The target is a type 1 fimbrial protein from Atlantibacter subterranea: MEINIRGNIMKKALMAVAVSAMFATGASLADTNTPATLSITGTVTDSTIPVACGVSLNTASVNLTGMVSSMKNQGQNVSGGTLVSMNVTGGAQCDQLVNNYGLAYKFVGTPDNADGTVLANTATGDTAAAGVGVGVFSVTGSAYSLGAHHNAKDTHGFSLALVKLNGQTATAGNVQSTLTVQLDRL

The starting binder is a nanobody (VHH): QVQLVESGGGLVQAGGSLRLSCAASGRIDNIIFSGWFRQAPGKEREFVAVVYANSGGTDYAHSVKGRFTISRDNAKNTVYLQMNSLKPEDTAVYYCAVAILRPNGQNYYYWGQGTQVTVSS

The site combines target strands, which carry Thr82 to Ser85, Asn87 and Gly157, with loops that carry Asn58, Thr59, Ser61 to Asn63, Val139, Thr140 and His156. Numbering runs sequentially along each chain and follows no antibody scheme. All structures and effects here come from computation, and none has been confirmed by experiment.

At the start, the binder's CDR1 sets Ile32 against target Asn58 and Phe33 against Leu83. In CDR2, Tyr52 lies on target Ser85, His156 and Gly157, Asn54 hydrogen-bonds to Asn87, and Asp59 rests on Val139. In CDR3, Leu101 meets target Thr59 and Gln106 meets Asn63, while framework Phe47 contacts target Thr140. Each step makes a swap in the binder and compares the result with the incumbent, the best design so far.

The first step, Tyr109→Lys in CDR3, is expected to hurt. The tyrosine only grazes target Gly81 and Leu83, yet with lysine the complex can no longer be modelled with confidence. So light a contact does not explain the loss, though a charged group may be a poor neighbour for the leucine. The starting design remains the incumbent.

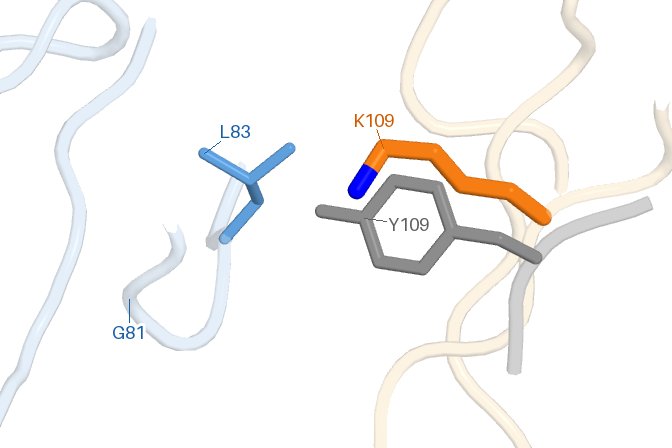
Tyr109→Lys beside target Gly81 and Leu83, with the old side chain in gray, the new one in orange and target residues in blue. These views use one predicted model apiece and draw its polar contacts as dashes; the discussion ignores those that don't recur across predictions.

With Asn54→Asp in CDR2, predicted binding is about the same. The asparagine's hydrogen bond to target Asn87 goes, and the aspartate merely brushes Asn58. The binder's neighbouring Ser55 now packs on Asn87, which may compensate. The swap is not kept.

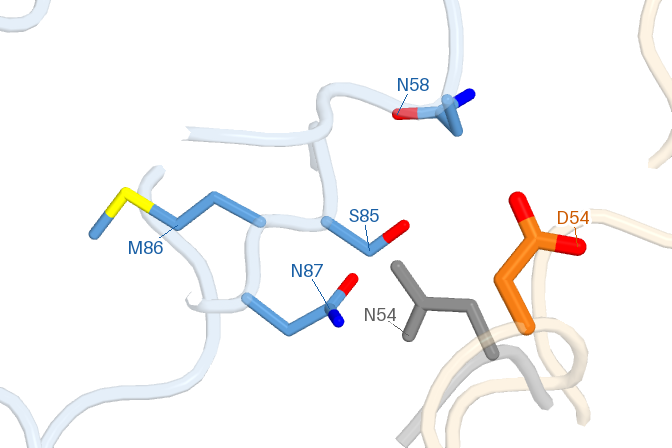
Asn54→Asp with target Asn58, Ser85, Met86 and Asn87.

For Asp59→Asn, also in CDR2, the predicted effect is negative. The aspartate sits against target Val139, whereas the asparagine variant has no reliable placement on the target. These side chains are nearly the same size and shape, so the carboxylate probably contributes something that the valine contact does not reveal. Asp59 stays.

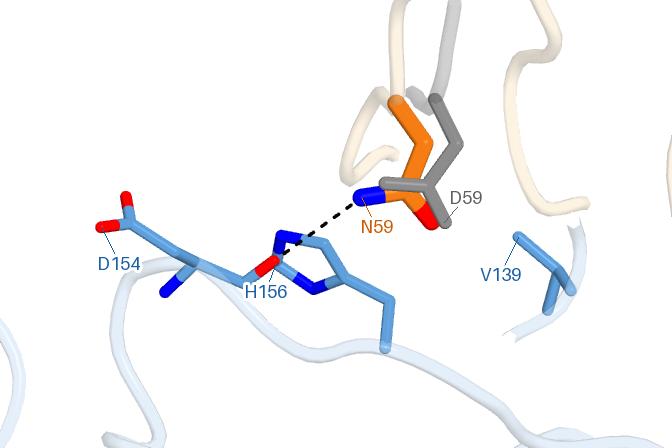
Asp59→Asn with target Val139, Asp154 and His156.

Gly57→Ser in CDR2 makes no real difference to predicted binding. The glycine hardly reaches target His156, while the serine packs on it, as does the binder's Asp59. A small side chain seems to fit here without adding anything, and the incumbent stands.

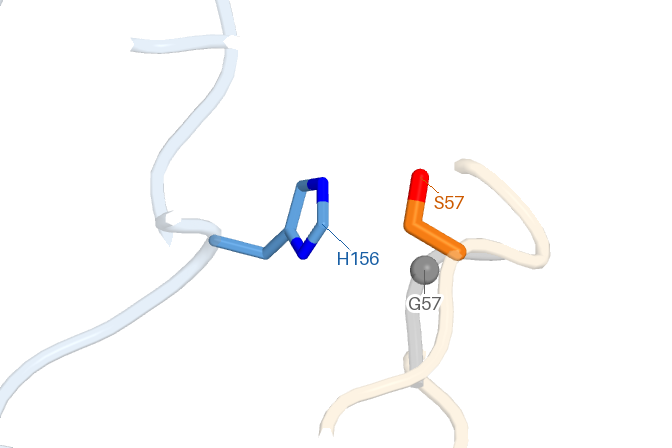
Gly57→Ser next to target His156.

Predicted binding is weaker with Asp59→Gly. The side chain that rested on target Val139 is gone, and the binder's position again becomes uncertain. Since neither an amide nor a bare backbone substitutes for it, the aspartate may help hold the binding geometry through its charge. It is retained.

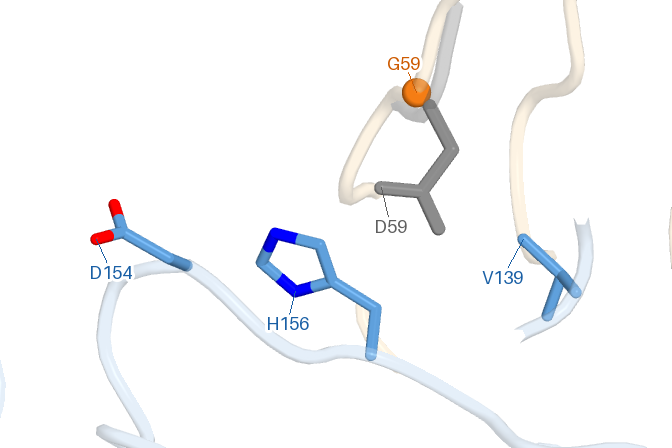
Asp59→Gly, with the variant laid onto the earlier design's pose, near target Val139, Asp154 and His156.

The predicted effect of Asn54→His is neutral. Histidine keeps a hydrogen bond to target Asn87, adds one to Ser56, and lays its ring against Ser85, Met86 and Asn87. Meanwhile the binder's Ile32 loses target Asn58. A richer set of local contacts need not improve the interface as a whole, and the swap is dropped.

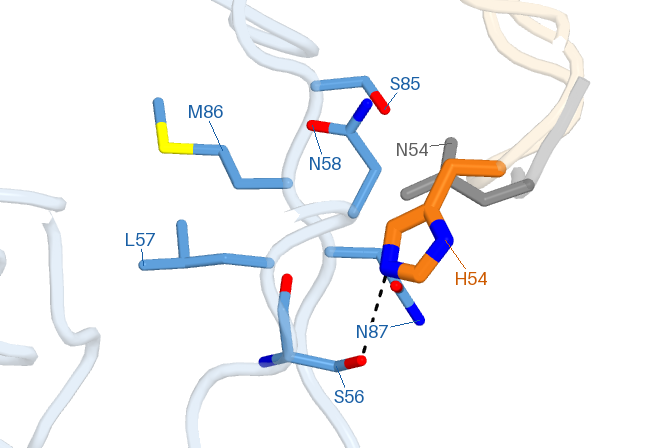
Asn54→His among target Ser56, Leu57, Asn58, Ser85, Met86 and Asn87.

Tyr52→Trp in CDR2 is expected to help greatly. Tryptophan keeps the tyrosine's contacts with target Ser85, His156 and Gly157 and also reaches Val139. The pose shifts, bringing the binder's Asn107 onto target Leu83 and taking Ile32 away from Asn58. Small residues such as serine and glycine leave room for a flat ring to lie close to the strands, and the broader indole probably covers this patch more fully while burying part of the valine. This variant becomes the incumbent.

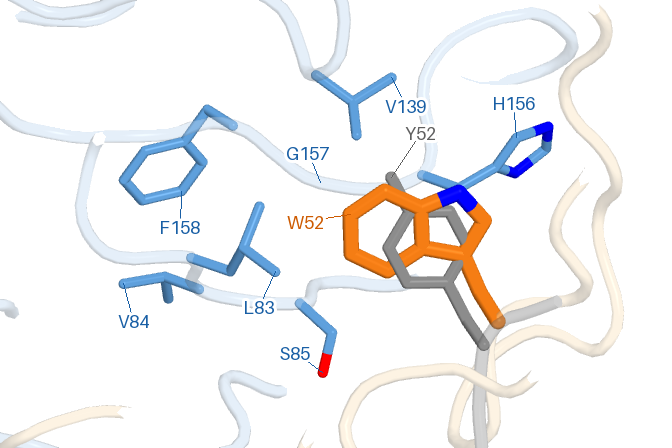
Tyr52→Trp with target Leu83, Val84, Ser85, Val139, His156, Gly157 and Phe158.

On this new background, Tyr109→His gives weaker predicted binding. Both rings only skim target Leu83, so the contacts do not account for the difference. Like lysine, histidine offers less hydrophobic surface than tyrosine, which may be the common thread. Tyr109 stays.

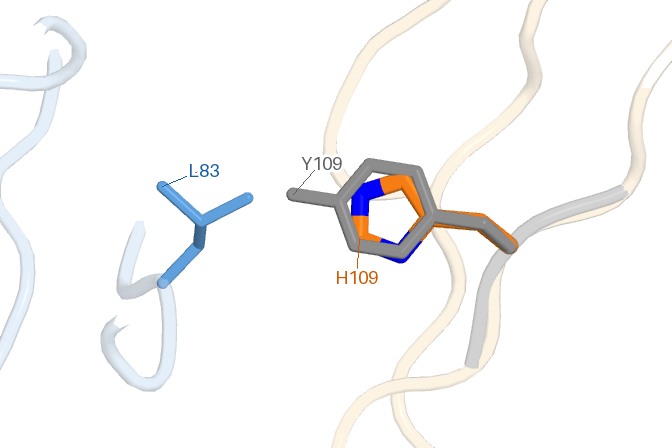
Tyr109→His near target Leu83, with the old binder laid onto the new pose.

Predicted binding is stronger with Gly105→Leu in CDR3. The glycine makes a backbone-to-backbone hydrogen bond with target Asn63. Leucine preserves that bond and adds packing on Ser61, Val62 and Asn63. The backbone appears to be well placed already, so a nonpolar side chain can cover nearby surface without disturbing it. The incumbent now carries Tyr52→Trp/Gly105→Leu.

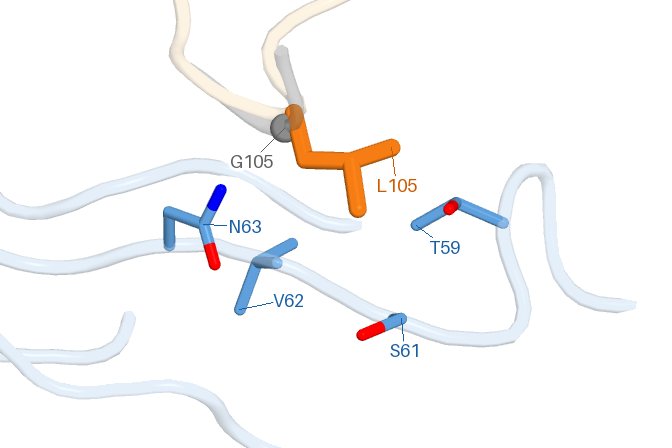
Gly105→Leu alongside target Thr59, Ser61, Val62 and Asn63.

Phe33→Ile in CDR1 has a positive predicted effect. In the incumbent, the phenylalanine contacts target Leu83 and Val139, while isoleucine keeps only Leu83. Losing a contact does not explain a gain, but the compact aliphatic side chain may fit the leucine better, or leave more room for the binder's Trp52 at Val139. The swap joins the incumbent.

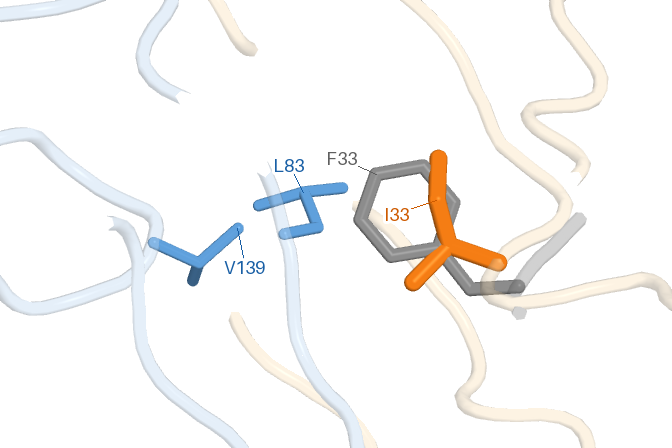
Phe33→Ile with target Leu83 and Val139.

Gly57→Tyr is expected to hurt. The ring packs on target His156, which the glycine scarcely touches. The binder's Asp59 also gains a hydrogen bond to His156, and Ser55 settles on Asn87. These additions hide the cost, which may be strain from fitting a bulky residue into CDR2. The glycine is kept.

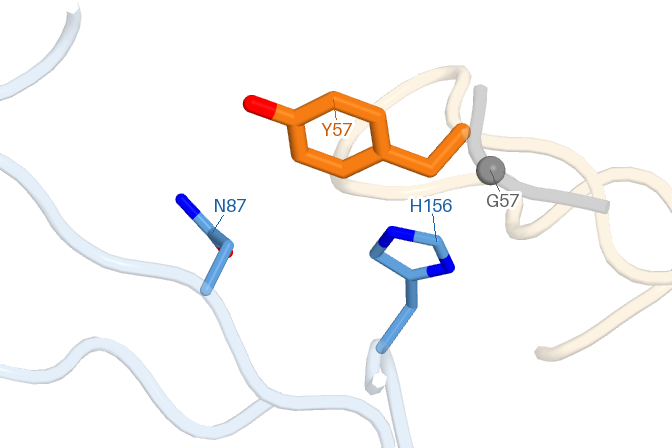
Gly57→Tyr with target Asn87 and His156.

Asn54→Ser leaves predicted binding essentially unchanged. The shorter side chain hydrogen-bonds to target Ser85 in place of Asn87. With aspartate and histidine also tolerated, position 54 seems to accept a range of polar groups and to depend on no particular bond. The incumbent keeps its asparagine.

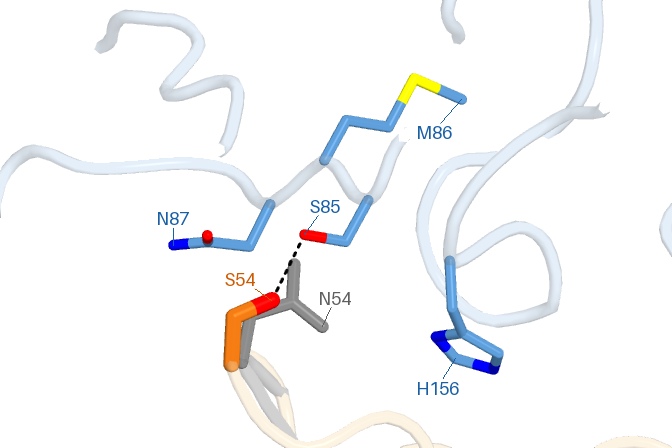
Asn54→Ser with target Ser85, Met86, Asn87 and His156.

With Gly57→Val, predicted binding is much weaker. Valine packs on target His156, as serine and tyrosine do, so that contact cannot explain their different outcomes. A plausible reading is that the loop needs a backbone shape that is easy for glycine, manageable for serine and especially awkward for a β-branched residue, although serine was tried on an earlier background. The swap is discarded.

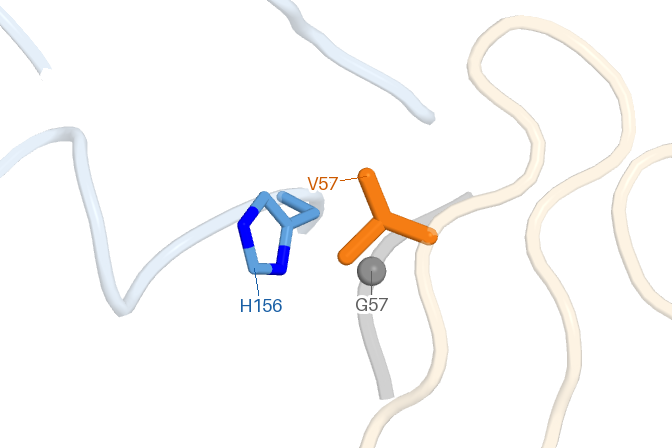
Gly57→Val next to target His156.

Tyr109→Ile is expected neither to help nor to hurt. The tyrosine's faint touch on target Leu83 gives way to no stable target contact, and the binder's Phe47 loses a contact with Val139. Because isoleucine is tolerated where lysine and histidine are not, hydrophobic character may matter here, perhaps by supporting CDR3 itself. The incumbent is unchanged.

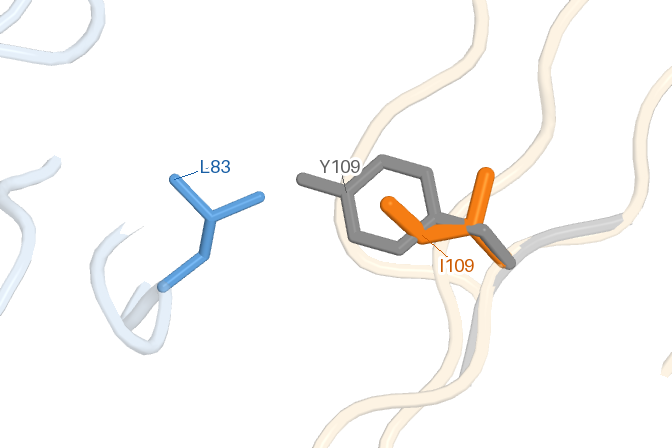
Tyr109→Ile near target Leu83.

For Trp52→Tyr, which restores the original residue, the predicted effect is strongly negative. Tyrosine still lies on target Ser85, His156 and Gly157 but no longer reaches Val139. The larger ring therefore keeps its predicted advantage with Ile33 and Leu105 in place, supporting the idea that it matters by spanning the whole patch. Trp52 stays.

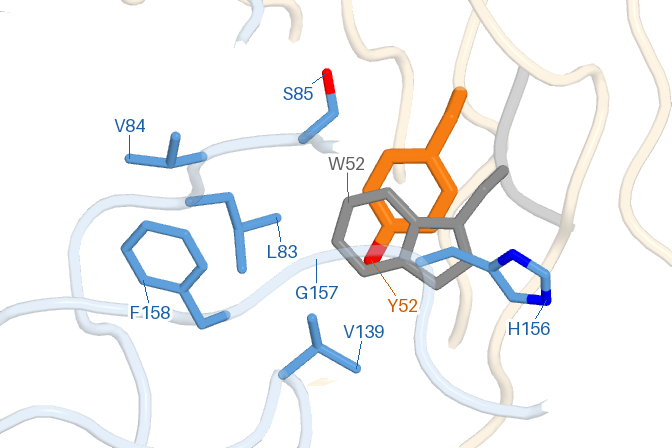
Trp52→Tyr with target Leu83, Val84, Ser85, Val139, His156, Gly157 and Phe158.

Val50→Trp in CDR2 weakens predicted binding. The valine is only just in touch with target Val139, whereas tryptophan packs on both Val139 and Leu83. The binder's Ser55 gains target Asn87, but Phe47 loses Val139 and Asn107 loses Leu83. The new ring appears to crowd out residues that already serve this surface, and the swap is not kept.

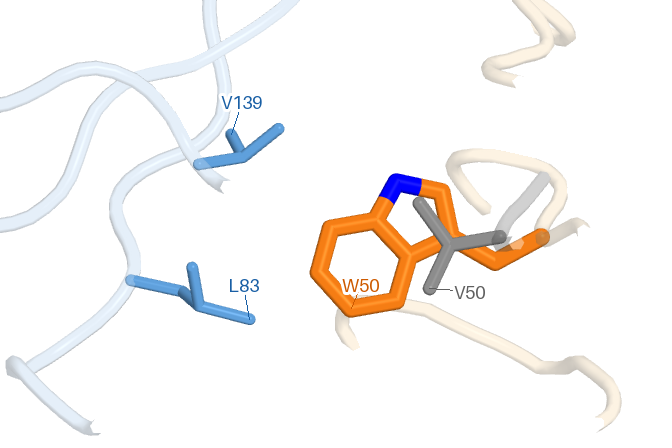
Val50→Trp with target Leu83 and Val139.

The best design overall carries Phe33→Ile/Tyr52→Trp/Gly105→Leu. Its interface is modelled with confidence, and its predicted binding is much stronger than that of the start.

The final sequence is: QVQLVESGGGLVQAGGSLRLSCAASGRIDNIIISGWFRQAPGKEREFVAVVWANSGGTDYAHSVKGRFTISRDNAKNTVYLQMNSLKPEDTAVYYCAVAILRPNLQNYYYWGQGTQVTVSS

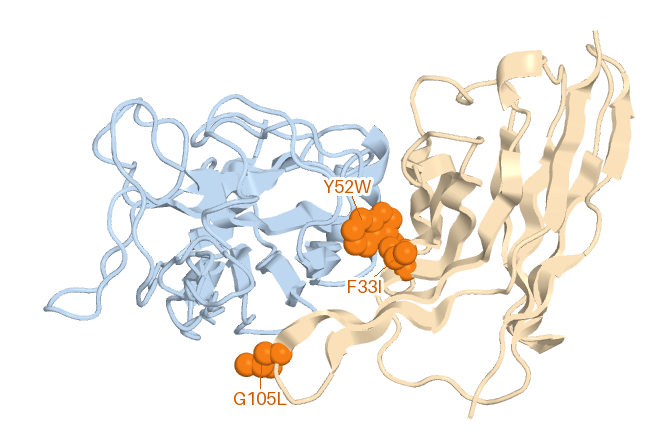
The whole final complex, with the target in pale blue, the binder in pale orange and the side chains that differ from the start as orange spheres.

Above all, the predictions favor a broad aromatic ring at binder position 52, where tryptophan spans target Ser85, Val139, His156 and Gly157. They favor a compact aliphatic residue at 33, where isoleucine joins Ile32 and Asn107 around target Leu83, and Asn107 also hydrogen-bonds to that leucine's backbone. At 105 they favor leucine, which covers target Ser61 to Asn63 while keeping the backbone bond to Asn63. Binder Asn104 and Gln106 also engage Asn63, Leu101 meets Thr59, and Phe47 lies on Val139 and Thr140, though these positions were not varied.

Elsewhere, the predictions favor keeping aspartate at binder position 59, glycine or perhaps serine at 57, valine at 50, and tyrosine or isoleucine at 109, while position 54 accepts several polar side chains. They argue against asparagine or glycine at 59, bulky or β-branched residues at 57, lysine or histidine at 109, and a large ring at 50, where new contacts come at the expense of existing ones.